Minibinder variants against a DUF5615 domain-containing protein

The target is a DUF5615 domain-containing protein: MQFLVDAQLPPALARWIRAQGYPARHVADIGMASALDPEIWDRAYGDGAIIITKDEDFATLRTIHPDGPTIIWLRTPNCRRQILLDGFARLWPQMLDRLNQGEMLIELRS

The starting minibinder has this sequence: LALIRRFTRYVETAIARIKAALASGRPSRRHARDLEDVLRRAQEILARFRRRLARLEREAARTGRAADSNNQ

Computed backbone of the complex, before any changes:
Amino acid sequence: MQFLVDAQLPPALARWIRAQGYPARHVADIGMASALDPEIWDRAYGDGAIIITKDEDFATLRTIHPDGPTIIWLRTPNCRRQILLDGFARLWPQMLDRLNQGEMLIELRS
Amino acid sequence: LALIRRFTRYVETAIARIKAALASGRPSRRHARDLEDVLRRAQEILARFRRRLARLEREAARTGRAADSNNQ
């Protein structure tokens, strides 16, 4: 299980997930900070990575596309980085459980 | 360029499938409302992809002519 963190989210989130023992990279780490959604999608699917994003377009694509990566869609308000990380950390155990159950689109609201 | 074309066609196909499902009468009212929401969002995505694709195709045509000349 590995993660790809989209550009709107801080690189610190990928570092936090790695601290939990899971492979995780930010799109900037792989030279894709300005990549288009289909490019990020294709890369994540080929790598077997789960996309973490704030972008509703990924959620819609997940719904309509027969194949593709698992999407974690964060519906958090604009907030400071540490508040974002703390909120994500609270949701992390539930998120892992839903991933292990095979959910392909996980909407998280805080 | 080819990846954006492929995704654009995928979204077009998905829209057609959603429209056919809605026209069939099989979905419940609740499911039909969900499909209509997805349809609206997919149409917005398609419009963005088509605009981007048209720009990229124009750029590729200009670059392809220059690159072909330089390479030969």

All structures here are computed, and every effect on binding is estimated from those models rather than measured.

1. The first design changes Y to I at position 10, in the binder's first helix, and is predicted to bind better than the starting sequence. Y10 lay against target H65 and P66. The isoleucine keeps only H65, while binder F7, a turn away, now reaches that histidine too. A compact aliphatic side chain may let the helix settle more comfortably here than a broad ring does. This design becomes the reference, on which later ones are built and against which they are judged until one displaces it.

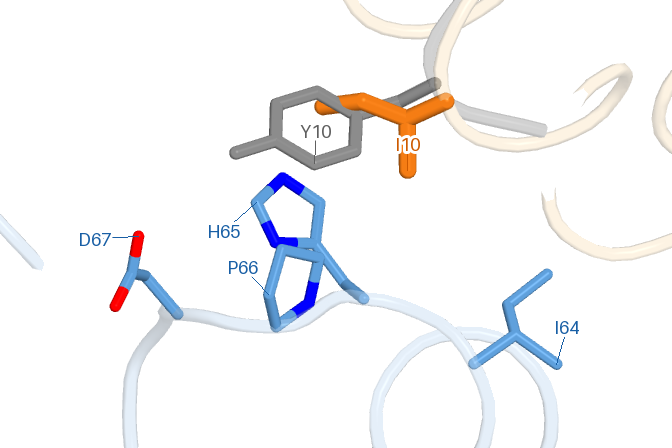
Y to I at binder position 10, with the old side chain in gray, the new one in orange, and target I64, H65, P66 and D67 in blue. The close-ups each come from a single predicted structure, whose polar contacts are dashed; only those that persist from model to model count as bonds in the text.

2. Two substitutions come together, I to H at position 10 and I to Y at position 45, and the design is predicted to bind worse. H10 still meets target H65. On the second helix, Y45 keeps target D57 and L61 but loses T60. Binder F7 gains target L61, and binder I4 loses target P38. The tyrosine may be too bulky or the histidine too polar, but the effects cannot be separated.

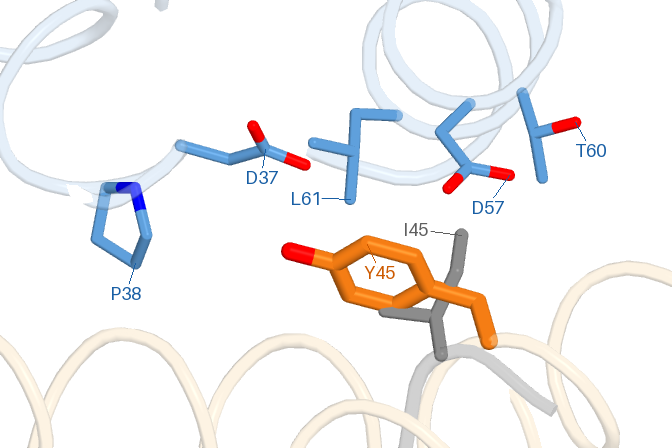
I to Y at binder position 45, beside target D37, P38, D57, T60 and L61.

3. With F to L at position 7, in the first helix, the binder is predicted to bind far worse. In the reference, the ring rests against target P38, W41 and H65. The leucine variant cannot be placed reliably on the target, so there are no new contacts to read. Leucine is also hydrophobic, which suggests that this site needs the size or flat face of an aromatic ring.

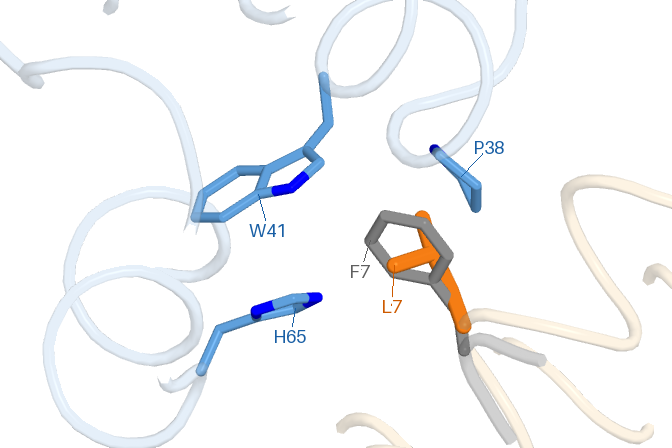
F to L at binder position 7, with target P38, W41 and H65.

4. Changing F to Q at position 7 gives a design predicted to bind much worse. The glutamine touches target P38 and hydrogen-bonds to H65, but contact with W41 is gone, and binder L3 and I4 both come away from target P38. The hydrogen bond seems a poor exchange for so much nonpolar contact, and F7 stays.

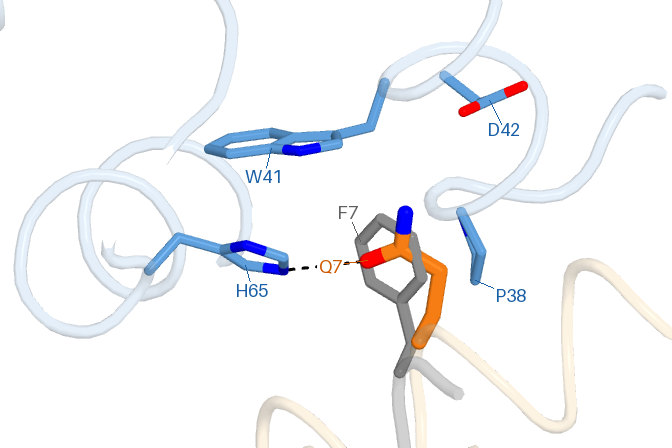
F to Q at binder position 7, among target P38, W41, D42 and H65.

5. The next design, I to L at position 45, is predicted to bind better and becomes the reference. Both side chains lie against target D57, T60 and L61, so the contacts alone do not explain the gain. Leucine branches farther from the backbone and generally suits a helix better, and either property could help.

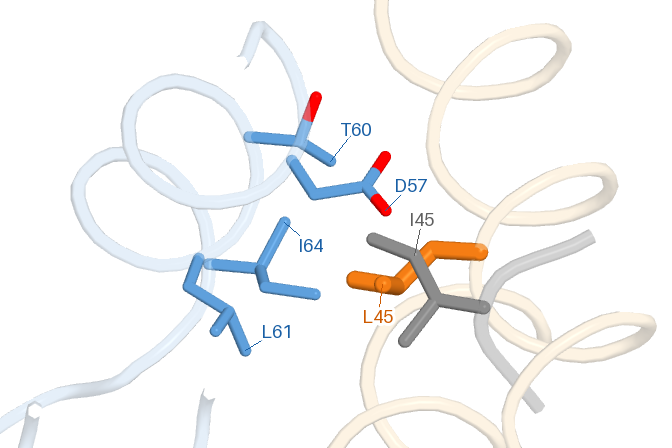
I to L at binder position 45, facing target D57, T60, L61 and I64.

6. After a change of V to L at position 38, in the second helix, the design is predicted to bind better. Valine reached only target T63, whereas leucine spans T63 and I64, although binder R41 loses its contact with target T60. The extra carbon probably helps bury target I64, which binder V11 and A14 approach from the other helix. L38 is carried forward with I10 and L45.

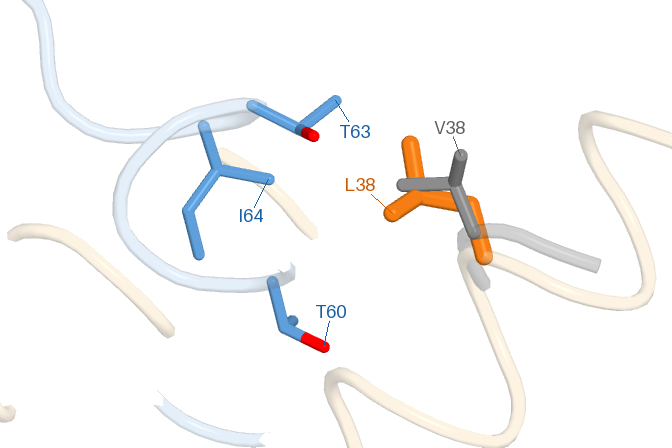
V to L at binder position 38, near target T60, T63 and I64.

7. A design with A to V at position 14, in the first helix, is predicted to bind worse. Either residue touches target I64, and no change of partners accounts for the loss. Valine may crowd a space that suits a methyl group, or its weaker preference for helices may matter. The reference keeps A14.

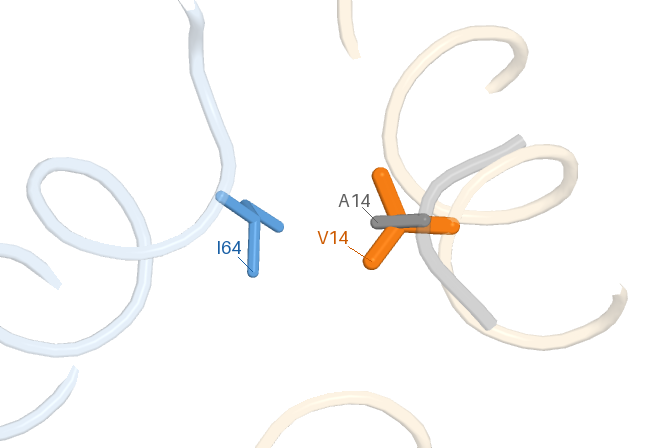
A to V at binder position 14, next to target I64.

8. Going from L to G at position 38, the binder is predicted to bind far worse. The leucine covered target T63 and I64, and glycine has no lasting contact with the target. Binder R6 gains a salt bridge to target D42 and binder R48 settles against target D57, but these do not compensate. Glycine probably both uncovers the patch and loosens the helix.

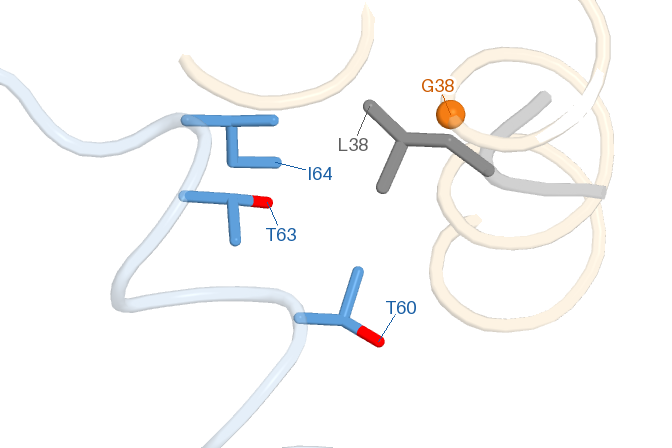
L to G at binder position 38, with target T60, T63 and I64.

9. The substitution of I to A at position 10 yields a design predicted to bind worse. Alanine only grazes target H65, where isoleucine made firm contact, and a salt bridge from binder R6 to target D42 does not make up the difference. Although this position does better with isoleucine than with the larger tyrosine, a methyl group appears too short.

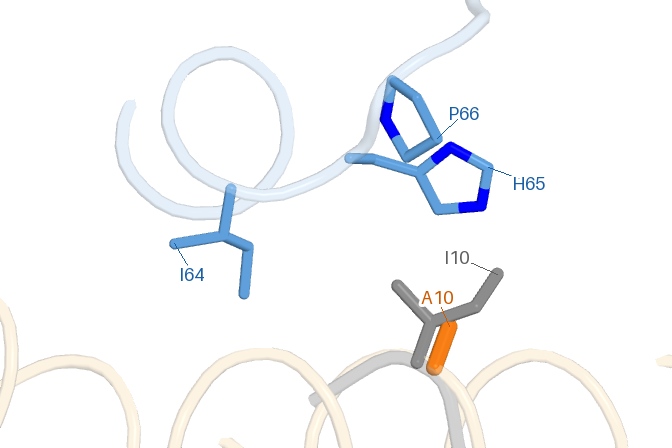
I to A at binder position 10, alongside target I64, H65 and P66.

10. With I to Q at position 10, the design is predicted to bind worse. Glutamine is long enough to lie against target H65, but binder F7 loses that histidine, and binder R41 no longer nestles against target E56. Reach alone therefore seems insufficient, and a nonpolar neighbour may hold F7 in place better. I10 is retained.

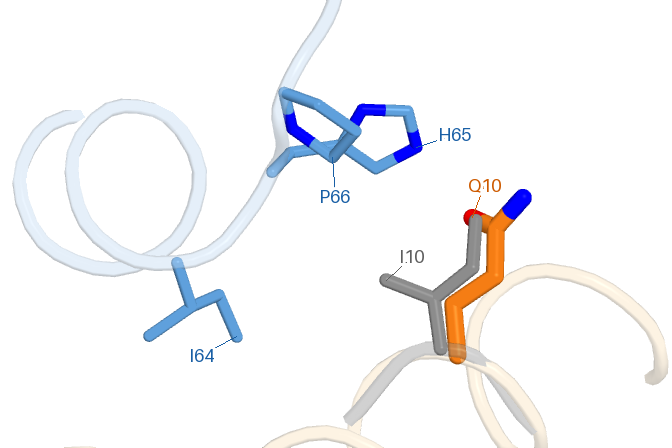
I to Q at binder position 10, near target I64, H65 and P66.

11. This design carries L to Q at position 45 and is predicted to bind much worse. Glutamine keeps target D57 and L61, and even hydrogen-bonds to the D57 backbone, but it gives up T60. Elsewhere, binder I4 gains target L36. The likely cost is in burying an amide beside target L61, since a polar group must shed its water and the new bond may not repay that.

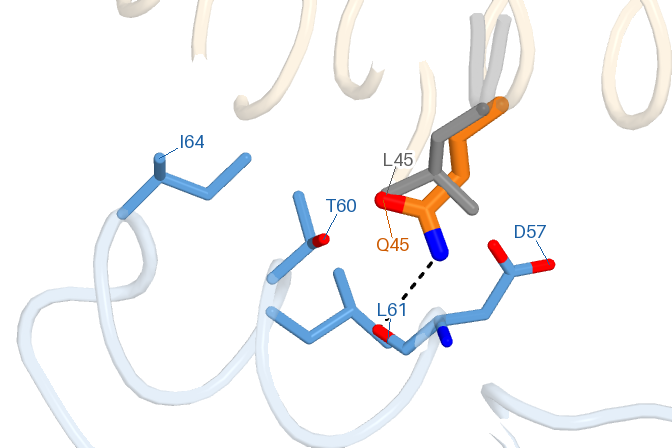
L to Q at binder position 45, with target D57, T60, L61 and I64.

12. Pairing L to N at position 45 with R to I at position 52 gives a binder predicted to bind far worse. Asparagine merely brushes target D57 and T60 and loses L61. Farther along the second helix, I52 touches target L36 as the arginine did, and binder R41 regains target T60. Given the result with glutamine, the short polar residue at 45 is the likelier cause, though neither substitution is tested alone.

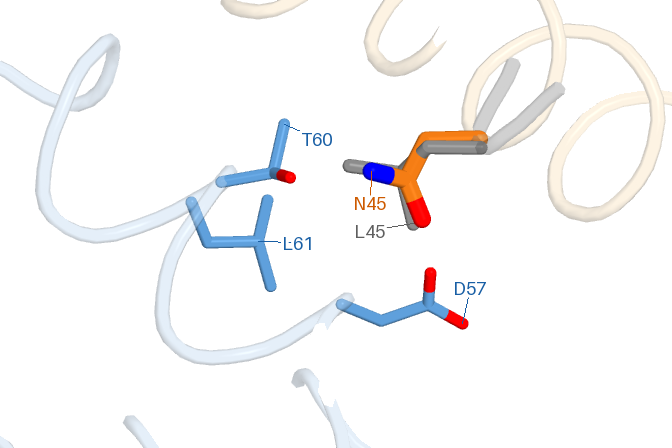
L to N at binder position 45, beside target D57, T60 and L61.

13. With F to Y at position 7, the design is predicted to bind about as well as the reference. F7 by now touches target P38, W41, L61 and H65, and tyrosine keeps all but H65. Binder R6 gains the salt bridge to target D42, while binder F49 loses target L61. Set beside leucine and glutamine, this suggests that the aromatic ring is what counts and the hydroxyl is simply tolerated. The reference is unchanged.

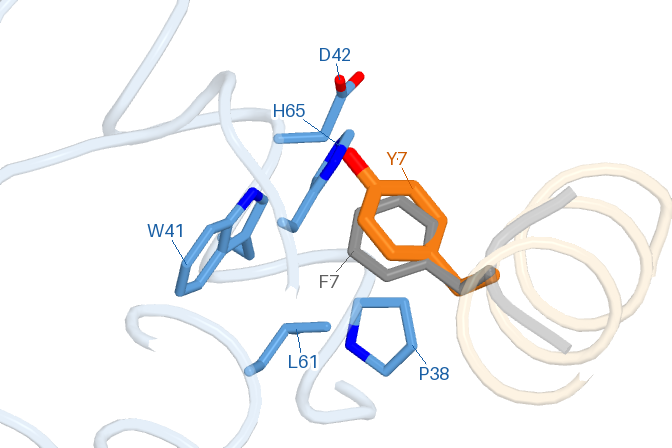
F to Y at binder position 7, among target P38, W41, D42, L61 and H65.

14. A design combining R to S at position 41 and L to M at position 45, both in the second helix, is predicted to bind worse. R41 lay along target E56 and formed a salt bridge with it, whereas serine offers only a hydrogen bond. Methionine keeps the leucine's partners, target D57, T60 and L61. The lost charge pair is a plausible cause, but the more flexible methionine could contribute.

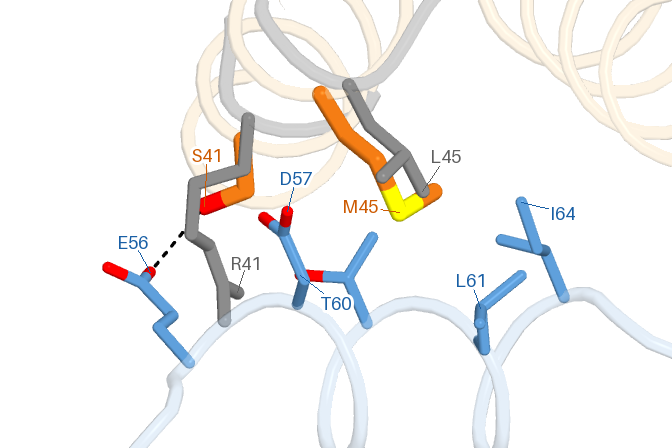
L to M at binder position 45 and R to S at 41, with target E56, D57, T60, L61 and I64.

15. When R to K at position 48 accompanies F to V at position 49, the binder is predicted to bind worse. Lysine preserves the salt bridge to target D57. Valine makes no consistent contact where the ring had bridged target P38 and L61. Binder L45 also loses target T60, and binder R6 pairs with target D42. The contacts point to the missing ring, without isolating it.

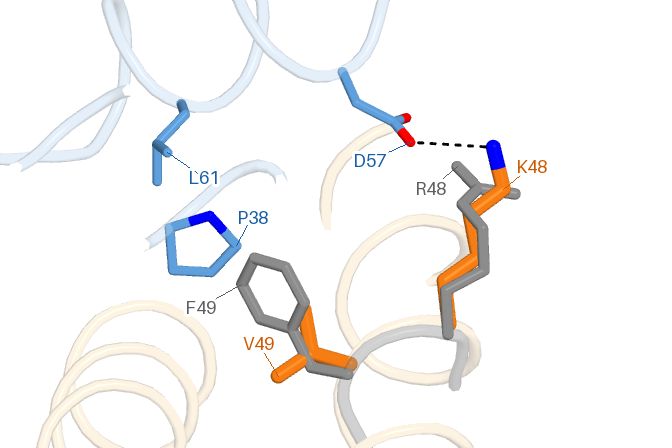
R to K at binder position 48 and F to V at 49, facing target P38, D57 and L61.

16. Here L to S at position 38 comes with R to F at position 48, and the design is predicted to bind far worse. The model finds no trustworthy arrangement of the complex, so the new contacts are unknown. The substitutions remove both the leucine that covered target T63 and I64 and the charge that paired with target D57, and either loss could matter.

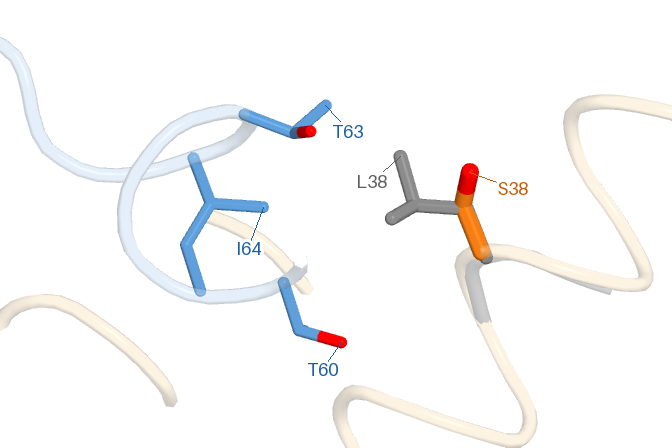
L to S at binder position 38, with the variant laid onto the reference's pose beside target T60, T63 and I64.

17. With R to K at position 48 and R to N at position 52, the design is predicted to bind better. The arginine at 48 paired only with target D57, while lysine forms salt bridges to both D37 and D57. N52 keeps the contact with target L36, which binder I4 now also touches, and binder L45 loses target T60. Sharing a positive charge between neighbouring carboxylates could explain the gain, but the credit belongs to the two substitutions together. Both enter the reference.

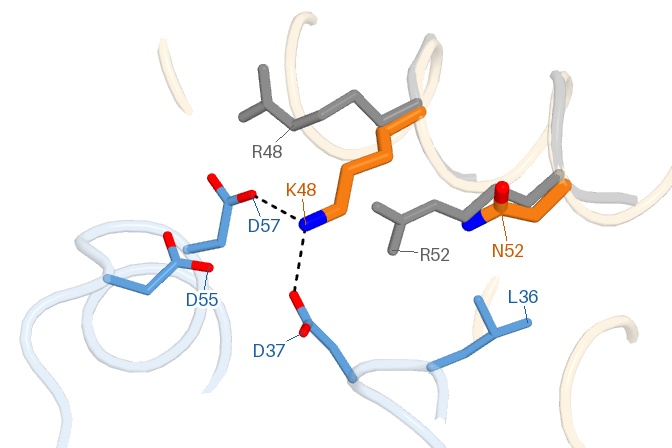
R to K at binder position 48 and R to N at 52, near target L36, D37, D55 and D57.

18. Changing L to M at position 38 along with K to Q at position 48 produces a design predicted to bind worse. Methionine holds target T63 but loses I64. Glutamine replaces the salt bridges to target D37 and D57 with a hydrogen bond to D57, and binder R41 loses its hydrogen bond to target T60. Poorer nonpolar coverage and the missing charge may both contribute, and neither substitution is kept.

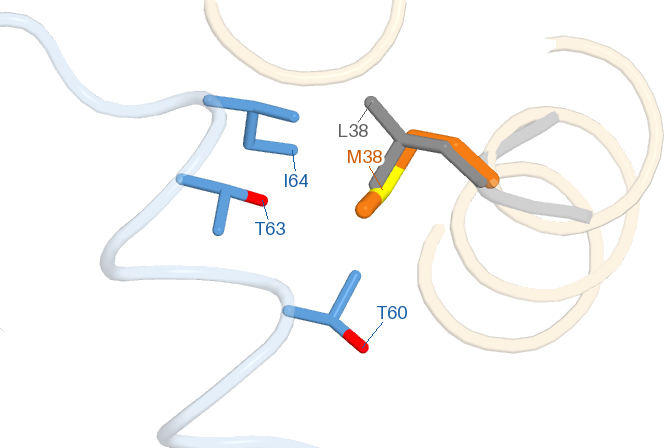
L to M at binder position 38, alongside target T60, T63 and I64.

The best of the series is design 17, which differs from the start by having I10, L38, L45, K48 and N52. It is predicted to bind far better than the starting minibinder, and its interface is modelled with confidence. Its sequence is: LALIRRFTRIVETAIARIKAALASGRPSRRHARDLEDLLRRAQELLAKFRRNLARLEREAARTGRAADSNNQ

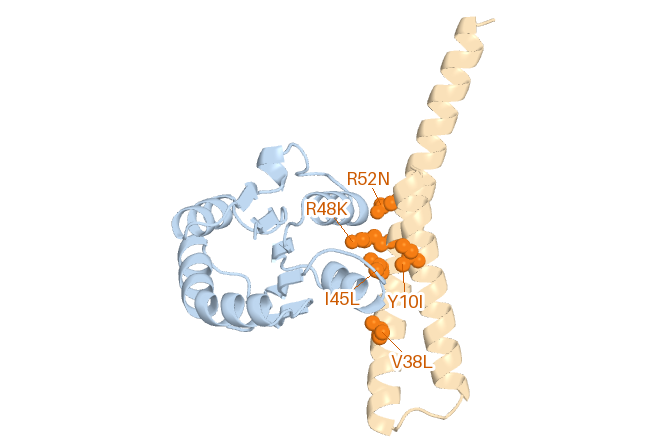
The whole final complex, with the target in pale blue, the binder in pale orange and the side chains that differ from the start as orange spheres.

Against this target, the predictions favor a nonpolar centre carried by binder positions 7, 38 and 45. Position 7 calls for an aromatic ring, F or Y, against target P38, W41 and L61. Leucine does best at 38, covering target T63 and I64, and at 45, beside target D57 and L61. Around these, the models prefer isoleucine at 10 against target H65, a small alanine at 14 against target I64, and probably phenylalanine at 49 across target P38 and L61. Binder L3, I4 and V11 also make contact but are never varied.

Along the target's acidic side, the predictions favor positive charge, with binder R41 facing target E56 and binder K48 between target D37 and D57, accompanied by binder N52 on target L36. These preferences are less certain because they come from paired substitutions. The changes most clearly disfavored are removing the ring at 7, stripping the side chain from 38 and putting a polar amide at 45. At both 7 and 45, a new hydrogen bond is not predicted to make up for the loss of a well-fitted hydrophobic side chain.